Client: How can an antibody grip a mostly helical site where small alanines and a few larger hydrophobic side chains sit among charged residues? The target is 4-oxalocrotonate tautomerase from the Telluria group.

Target sequence: MPILNVTLSSALDVAQSTRIAATLTRLTKQLLLKDETLTSVAISHVAPAHWFIGATALAQLEKTTFLLNILVTDETNTASQKAAYIAAVFAAMAEELGDLHEVSYIHIHDARAAAWGYGGLTQQYRAVRKTLG

Starting antibody Fv: VH: EVQLVESGAEVKKPGSSVKVSCKASGGYLGISYDSWVRQAPGQGLEWMGGIFDNAAYLNYAQKFQGRVTITADRSTSTVYMELSGLRSEDTAVYYCARKYYISIKRNGDLWGRGTLVTVSS VL: QSVLTQPPSASGTPGQRVTISCSGSSSIMEDTFVYWYQQLPGTAPKLLIYRDDKRPSGVPDRFSGSKSGTSASLAISGLRSEDEADYYCATLDFAYLRWVFGGGTKLTVL

The two are predicted to dock like this:
Amino acid sequence: MPILNVTLSSALDVAQSTRIAATLTRLTKQLLLKDETLTSVAISHVAPAHWFIGATALAQLEKTTFLLNILVTDETNTASQKAAYIAAVFAAMAEELGDLHEVSYIHIHDARAAAWGYGGLTQQYRAVRKTLG
Amino acid sequence: EVQLVESGAEVKKPGSSVKVSCKASGGYLGISYDSWVRQAPGQGLEWMGGIFDNAAYLNYAQKFQGRVTITADRSTSTVYMELSGLRSEDTAVYYCARKYYISIKRNGDLWGRGTLVTVSS
Amino acid sequence: QSVLTQPPSASGTPGQRVTISCSGSSSIMEDTFVYWYQQLPGTAPKLLIYRDDKRPSGVPDRFSGSKSGTSASLAISGLRSEDEADYYCATLDFAYLRWVFGGGTKLTVL
Repeated sequence: MPILNVTLSSALDVAQSTRIAATLTRLTKQLLLKDETLTSVAISHVAPAHWFIGATALAQLEKTTFLLNILVTDETNTASQKAAYIAAVFAAMAEELGDLHEVSYIHIHDARAAAWGYGGLTQQYRAVRKTLG
Repeated sequence: EVQLVESGAEVKKPGSSVKVSCKASGGYLGISYDSWVRQAPGQGLEWMGGIFDNAAYLNYAQKFQGRVTITADRSTSTVYMELSGLRSEDTAVYYCARKYYISIKRNGDLWGRGTLVTVSS
Repeated sequence: QSVLTQPPSASGTPGQRVTISCSGSSSIMEDTFVYWYQQLPGTAPKLLIYRDDKRPSGVPDRFSGSKSGTSASLAISGLRSEDEADYYCATLDFAYLRWVFGGGTKLTVL
């Protein structure tokens, strides 16, 4: 159910992308209690010369960074779950990327259930219909 | 260059508590994950718990839940571990281990030299 | 009983190659990194291998690591008497930020 958009400062490598997607899917299940089979991870790249922290390019800082935007349905996760998720993802990405810049953002966006969905159905429809379960 | 300095060895009676400190030389160097790991005589390494930054996240091994408390003081770059209800099987060397996430120059992790805690029977 | 399984002992003679194995369940091996630690008698553990096969600065290239599936290995080539130590594999379970250590392998150099 969650949408994960990951942007890396490192050039994309299929083996690394596979590890990142598997790790993020597992953490999203374990810490946010989301269904692995419905977790969508897309990974993109922005070159270090075009990525700036404090107005300085990553190419000059000799650091890696990432951005995770994750979309979940509002009111389905607690502040404690979100804090644990942010810490776990930061640690996992630090290990994967090496030399990680502290200013690497994880954004958990709480979306209104009526405003998103998959398979042509809103999350509100899937949550409210008792005949589903 | 950076060293983790642990507090000195302690001898404790059963039922008491111990608090071990771990301080980085050179002060605060960035976000780290700090763990406490103990080793009883002739035994392996046993993870007790960890603290992320100044308690943004904490976790304890189930075995120690309710007896261990880990705290941090960011201003002094010091992490503490307190173990209560001591028994003879808690006699061990207590290590702090710090993993920095944000330094190319520190590709490994850092370990203190260990603090021997002896619980007299 | 350790979640990561290592042989309790290993031995070799100077100049030989020795390997130490580490295995665990897929949940703790397949989407994380394996670390290897050397512990000389009376000292703190020292990191030998991180991220499955990388050496920190100052660790000789005769130490090497590998990982395949749910199994990992530390190899020591050109064995020396100073390599007599305890060796631990470890993984970090990122979901709980929990270190998991193997039971350790005592390496004897004959």

Consultant: Alanines offer little to hold, so a binder must fit closely over them while satisfying the polar groups nearby. All structures and outcomes here are computed predictions, not laboratory measurements. Numbering runs sequentially along each chain. Binder residues are labelled heavy-chain or light-chain, and all others are the target's. Each round is compared with the baseline, the best design so far.

Client: Evaluate heavy-chain Tyr101Leu with light-chain Tyr35Ser and Ala95Asp: better binder, worse, or equivalent?

Consultant: A far worse binder, by prediction. In the baseline, heavy-chain Tyr101 covers Phe90, Ala91 and Ala94, light-chain Tyr35 hydrogen-bonds to Glu95, and light-chain Ala95 rests against Gln30. The variant has no reliable pose. Losing two rings and adding a charge could each hurt, but their effects cannot be separated.

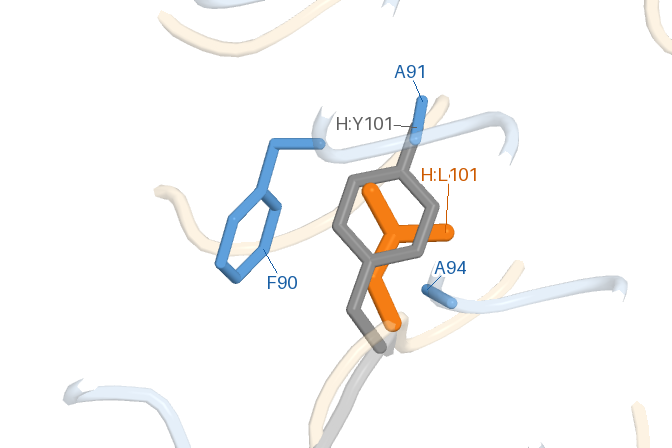
Heavy-chain Tyr101Leu beside Phe90, Ala91 and Ala94, with the old side chain gray, the new one orange and target residues blue. Only one of the repeated predictions is pictured each time, with dashes for its possible hydrogen bonds; the discussion ignores those that don't recur across predictions.

Client: Up, down or flat: how do heavy-chain Tyr101Trp and light-chain Phe33Ile and Arg51Glu affect binding?

Consultant: Sharply down in the model, again without a dependable pose. In the baseline, light-chain Phe33 lies against Glu95 and Glu96, and light-chain Arg51 hydrogen-bonds to their backbone. A glutamate there might be repelled, though either other substitution could also be responsible.

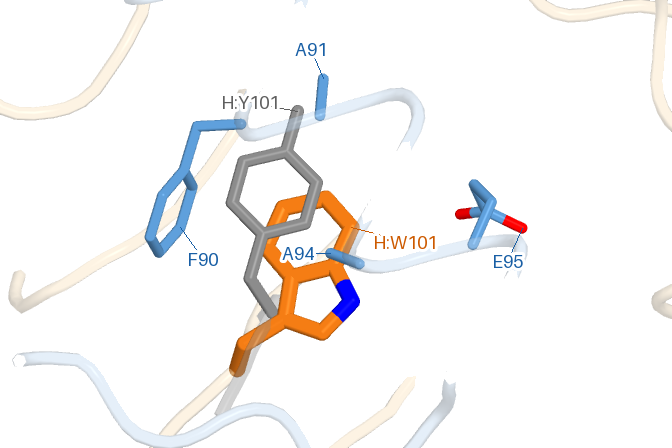
Heavy-chain Tyr101Trp, laid onto the earlier pose, near Phe90, Ala91, Ala94 and Glu95.

Client: How does a variant with light-chain Tyr35Leu, Arg51Tyr and Ala95Gly fare?

Consultant: It is predicted to fare much worse, and cannot be placed with confidence. Two of the replaced side chains hydrogen-bond to Glu95, so disturbing that cluster is a plausible cause, although the glycine also removes a methyl group beside Gln30.

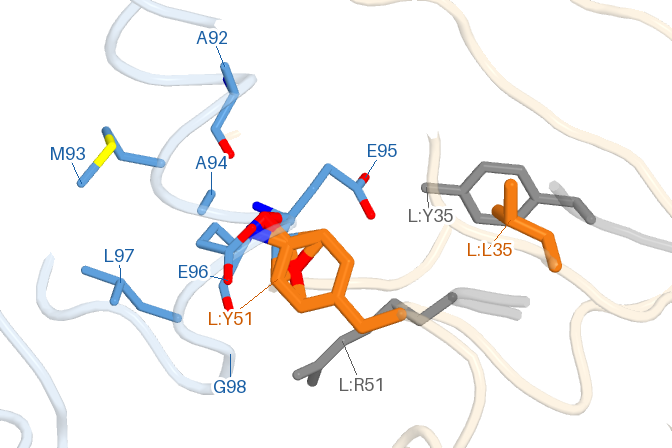
Light-chain Arg51Tyr and Tyr35Leu around Glu95 and Glu96.

Client: How would light-chain Ala95Trp alone change the interaction?

Consultant: It is expected to weaken it greatly. The alanine fits against Gln30, whereas the tryptophan leaves no convincing pose. I infer that there is too little room for a large ring.

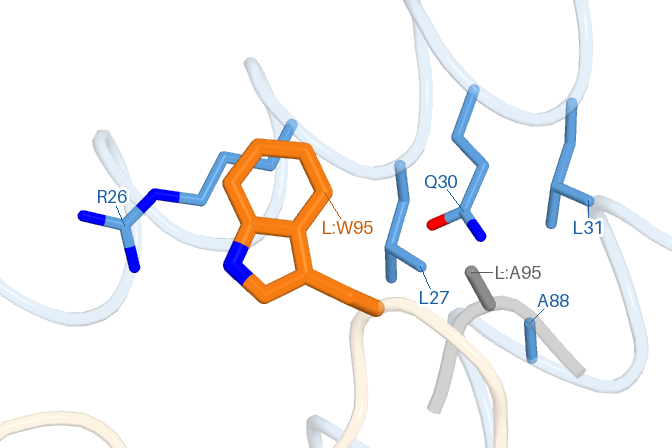
Light-chain Ala95Trp near Leu27, Gln30 and Leu31.

Client: Do light-chain Asp31Phe, Asp93Glu and Phe94Ser improve affinity?

Consultant: No, predicted affinity is about steady, so the starting design stays. Light-chain Phe94 gives up its packing on Ala91, Ala92 and Glu95, but the serine hydrogen-bonds to Arg26. The new phenylalanine also leans on Arg26, while the glutamate only grazes Gln30. Gains and losses may cancel.

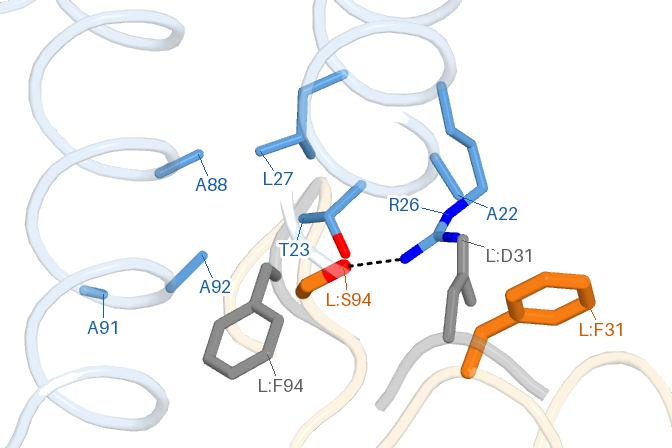
Light-chain Phe94Ser and Asp31Phe near Arg26, Ala91 and Ala92.

Client: Is light-chain Phe94Tyr a better binder, worse, or equivalent?

Consultant: A better binder in the prediction, and it becomes the baseline. The ring keeps Ala91, Ala92 and Glu95 and now reaches Leu27 too. Tyrosine probably suits this spot because it preserves a flat packing face while adding a hydroxyl near polar groups.

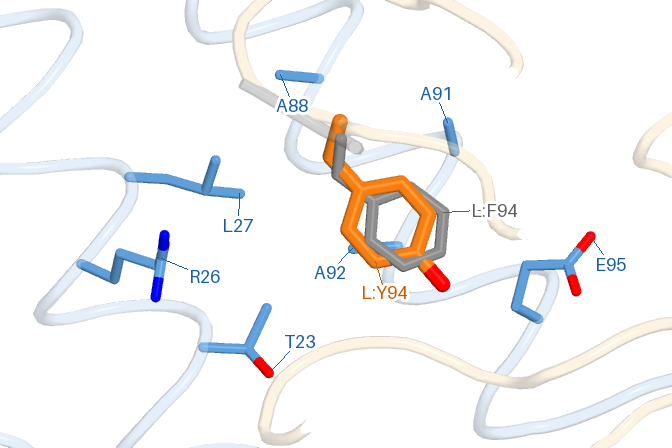
Light-chain Phe94Tyr among Leu27, Ala91, Ala92 and Glu95.

Client: Up, down or flat for heavy-chain Phe52Ala with light-chain Ser27Asn?

Consultant: Flat, as modelled, and neither is kept. Removing the ring loses the contact with Ala87, and light-chain residue 27 goes from a backbone hydrogen bond with Arg26 to a glancing touch. Heavy-chain Ile104 gains a backbone hydrogen bond with Asp99, which may compensate.

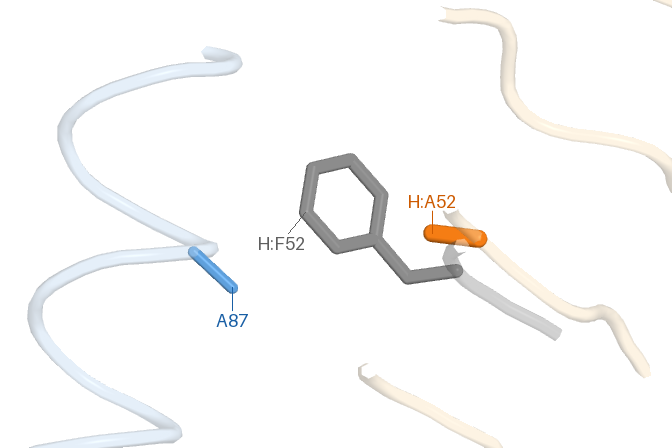
Heavy-chain Phe52Ala beside Ala87.

Client: How does light-chain Tyr94Val fare against the baseline?

Consultant: It fares worse in the calculation. Valine still touches Leu27 and Ala92 but loses Ala91 and Glu95, and light-chain Asp31 loses its salt bridge with Arg26. The short, branched side chain apparently cannot span what tyrosine does.

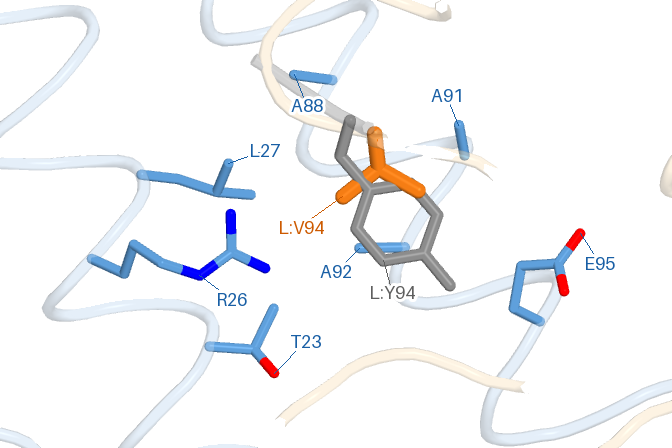
Light-chain Tyr94Val near Leu27, Ala91, Ala92 and Glu95.

Client: How would heavy-chain Ile104Pro with light-chain Asp31His and Asp93Glu change the interaction?

Consultant: They are predicted to strengthen it, and all three are carried forward. The histidine stays against Arg26 but lacks the aspartate's salt bridge to it and the backbone hydrogen bond with Thr23. The proline just brushes Lys63, and the glutamate has no stable contact. These contacts don't explain the gain.

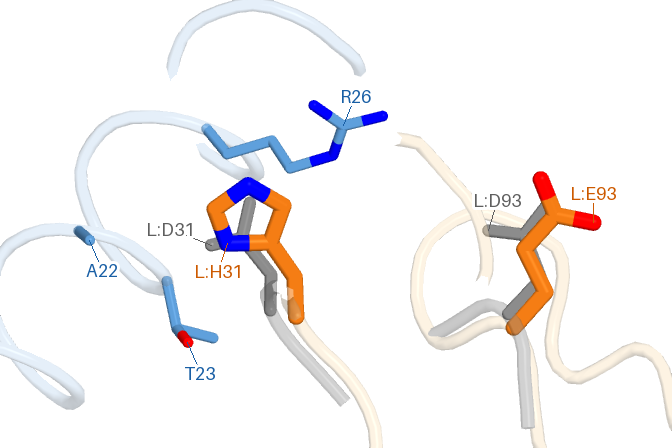
Light-chain Asp31His and Asp93Glu near Ala22, Thr23 and Arg26.

Client: Does heavy-chain Ile31Tyr with light-chain Tyr94Phe improve affinity?

Consultant: No, computed affinity drops. Heavy-chain residue 31 touches Glu102 either way. Light-chain Tyr94, which in this baseline hydrogen-bonds to Glu95, loses that bond and its Leu27 contact on becoming phenylalanine. That fits the earlier advantage of tyrosine, though the heavy-chain substitution may contribute.

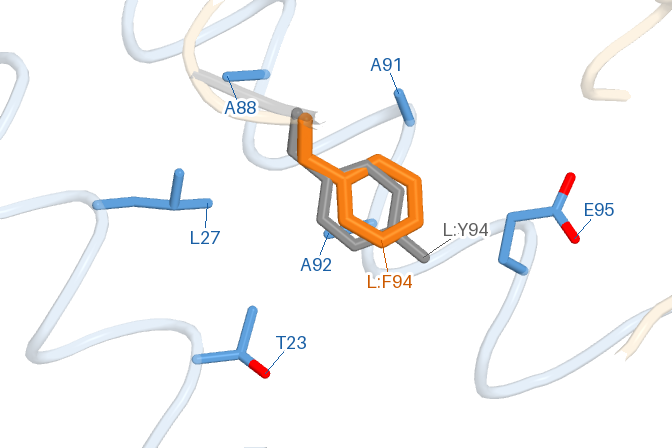
Light-chain Tyr94Phe near Leu27, Ala91, Ala92 and Glu95.

Client: Evaluate heavy-chain Ile31Asp and Ile102Leu with light-chain Leu92Arg.

Consultant: A much worse binder is predicted, with no trustworthy pose. In the baseline, heavy-chain Ile102 nestles against Phe90, Leu100 and Glu102. The aspartate would bring negative charge toward Glu102, and the arginine would put a long, charged side chain near Ala91. Either could be costly, as could reshaping the isoleucine.

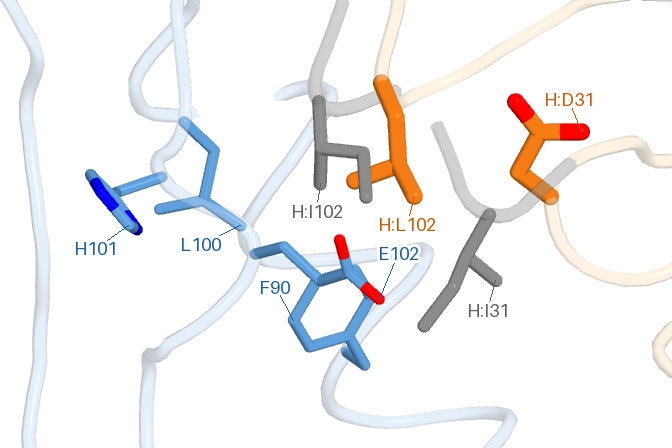
Heavy-chain Ile102Leu and Ile31Asp near Phe90, Leu100 and Glu102.

Client: Does binding go up, down or stay flat with light-chain Trp99Ile?

Consultant: Up, in the model, and the substitution is kept. Neither side chain holds a contact with the target, so the effect is presumably indirect, perhaps through loop packing. Light-chain His31 moves from Arg26 to Ala22 and gains a backbone hydrogen bond with Thr23. Light-chain Glu30 gains one with Arg26, while light-chain Leu97 leaves Ala87.

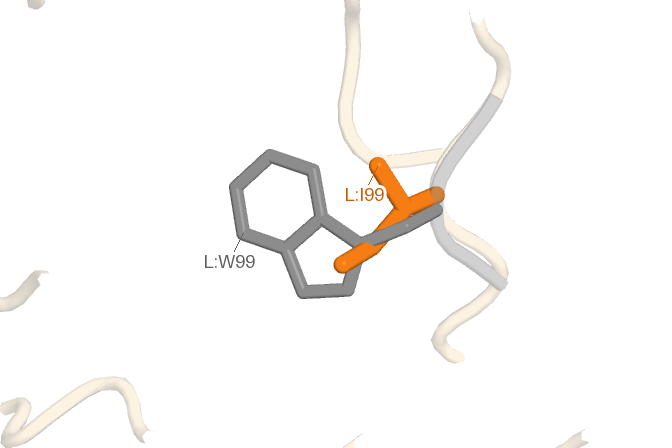
Light-chain Trp99Ile, with no target residue close enough to draw.

Client: How does heavy-chain Asn54Ile with light-chain Thr32Lys fare?

Consultant: It is predicted to fare better, and both join the baseline. The substituted residues offer no direct explanation: the isoleucine makes no lasting contact, and the lysine sits near the like-charged Arg26. Elsewhere, heavy-chain Ile31 moves from Glu102 onto Ala87 and Phe90, and heavy-chain Phe52 gains Ala91. This hydrophobic packing may outweigh losses such as the backbone hydrogen bond between heavy-chain Ile102 and Lys63.

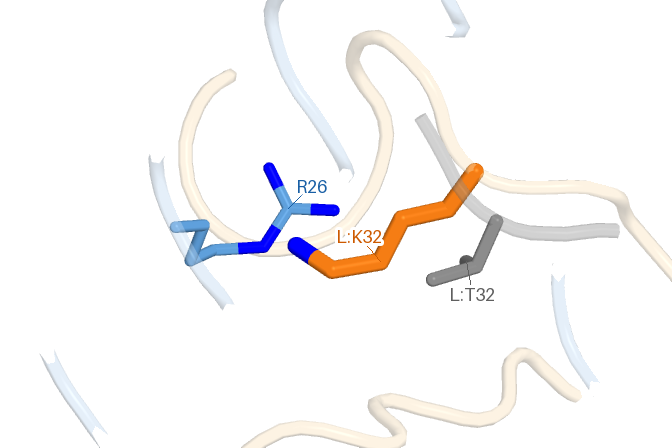
Light-chain Thr32Lys beside Arg26.

Client: How would heavy-chain Arg106Leu with light-chain Arg51Phe and Tyr94Gln change the interaction?

Consultant: They would weaken it greatly, by prediction. The pose shifts, and both replaced light-chain residues lose their hydrogen bonds to Glu95. The phenylalanine lies on Gly98 and Asp99, the glutamine bonds to Glu96, and the leucine loses the arginine's faint contacts. Heavy-chain packing on Ala83 and Ala84 also disappears, suggesting that the Glu95 bonds help position the whole antibody.

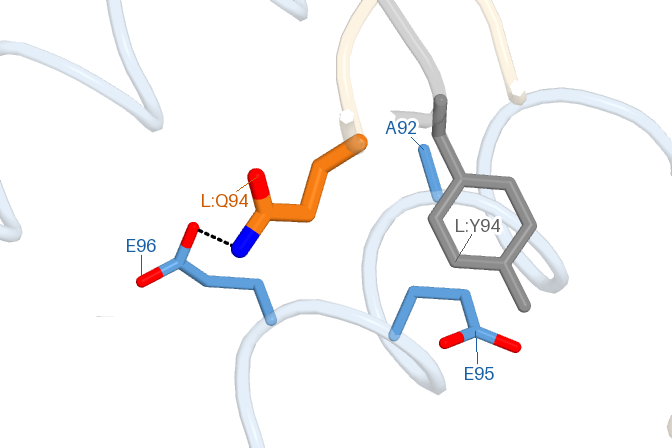
Light-chain Tyr94Gln near Ala92, Glu95 and Glu96, with the old binder laid onto the new pose.

Client: Does heavy-chain Ala55Tyr improve affinity?

Consultant: No, modelled affinity falls steeply. The alanine sits against Ala83, whereas the tyrosine merely skims Phe90. Heavy-chain Ile31 leaves Ala87, heavy-chain Tyr57 leaves Leu31 and heavy-chain Tyr101 leaves Ala91, although other contacts form. The larger side chain probably disrupts a close fit.

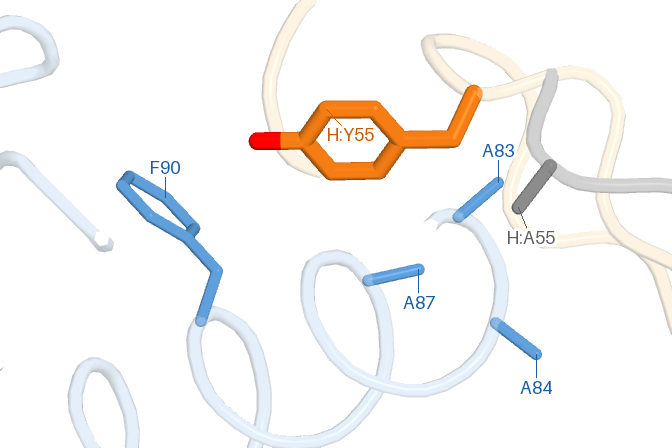
Heavy-chain Ala55Tyr near Ala83, Ala84, Ala87 and Phe90.

Client: Better, worse or equivalent with light-chain Arg51Gln?

Consultant: A worse binder, according to the prediction. Glutamine keeps the hydrogen bond to the Glu95 backbone, yet the pose shifts and heavy-chain contacts with Leu31 and Ala83 are lost. The bond alone seems insufficient, and arginine's reach or positive charge probably matters beside this acidic stretch.

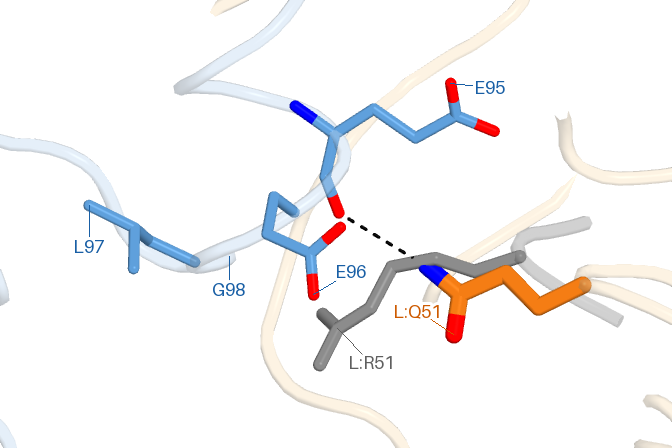
Light-chain Arg51Gln near Glu95 and Glu96.

Client: Up, down or flat for heavy-chain Ala55Tyr and Tyr57Ile with light-chain His31Tyr?

Consultant: Far down, as computed. The light-chain tyrosine adds Thr18 to the histidine's contacts with Arg19 and Ala22. However, heavy-chain residue 55 moves from Ala83 to Ala87, and the isoleucine loses the old ring's hold on Leu31 and Ala84. Heavy-chain Ala55Tyr is already unfavorable alone, so the other two are hard to judge.

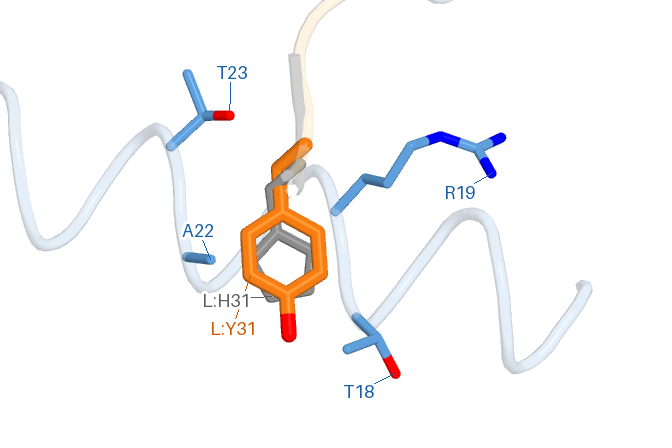
Light-chain His31Tyr near Thr18, Arg19, Ala22 and Thr23.

Client: Which design is best overall?

Consultant: The one carrying heavy-chain Asn54Ile and Ile104Pro with light-chain Asp31His, Thr32Lys, Asp93Glu, Phe94Tyr and Trp99Ile. It is predicted to bind far better than the starting design, with a confidently modelled interface.

Its sequence: VH: EVQLVESGAEVKKPGSSVKVSCKASGGYLGISYDSWVRQAPGQGLEWMGGIFDIAAYLNYAQKFQGRVTITADRSTSTVYMELSGLRSEDTAVYYCARKYYISPKRNGDLWGRGTLVTVSS VL: QSVLTQPPSASGTPGQRVTISCSGSSSIMEHKFVYWYQQLPGTAPKLLIYRDDKRPSGVPDRFSGSKSGTSASLAISGLRSEDEADYYCATLEYAYLRIVFGGGTKLTVL

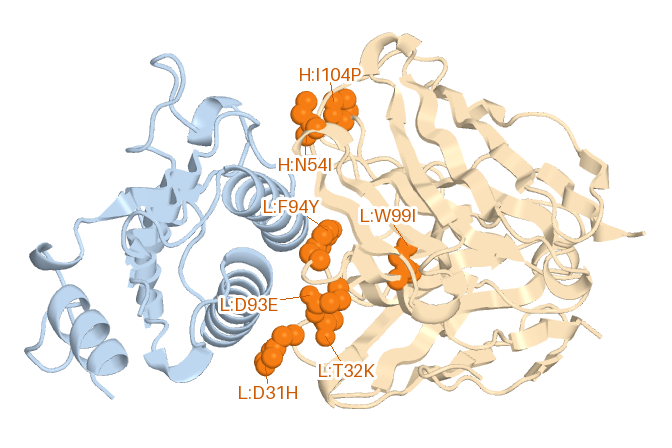
The final complex, with the target pale blue, the binder pale orange and side chains that differ from the start as orange spheres.

Client: What does this target want from a binder?

Consultant: The predictions favor surrounding Glu95 with hydrogen-bond donors: light-chain Tyr35, Tyr94 and Arg51, with light-chain Phe33 packed alongside. The evidence is clearest for tyrosine at light-chain 94, which also covers Ala91 and Ala92, and for arginine at light-chain 51.

They also favor hydrophobic and aromatic cover from Ala84 to Ala94, supplied by heavy-chain Ile31, Phe52, Tyr57, Tyr101 and Ile102, though none is tested alone. Around Arg26 they tolerate varied chemistry, with light-chain Glu93 forming a salt bridge in the final model. Positions without direct contact, such as light-chain 99, can matter too.

They disfavor bulky rings at heavy-chain 55 and light-chain 95, where alanines fit against Ala83 and Gln30, and combinations that strip away the hydrogen bonds to Glu95.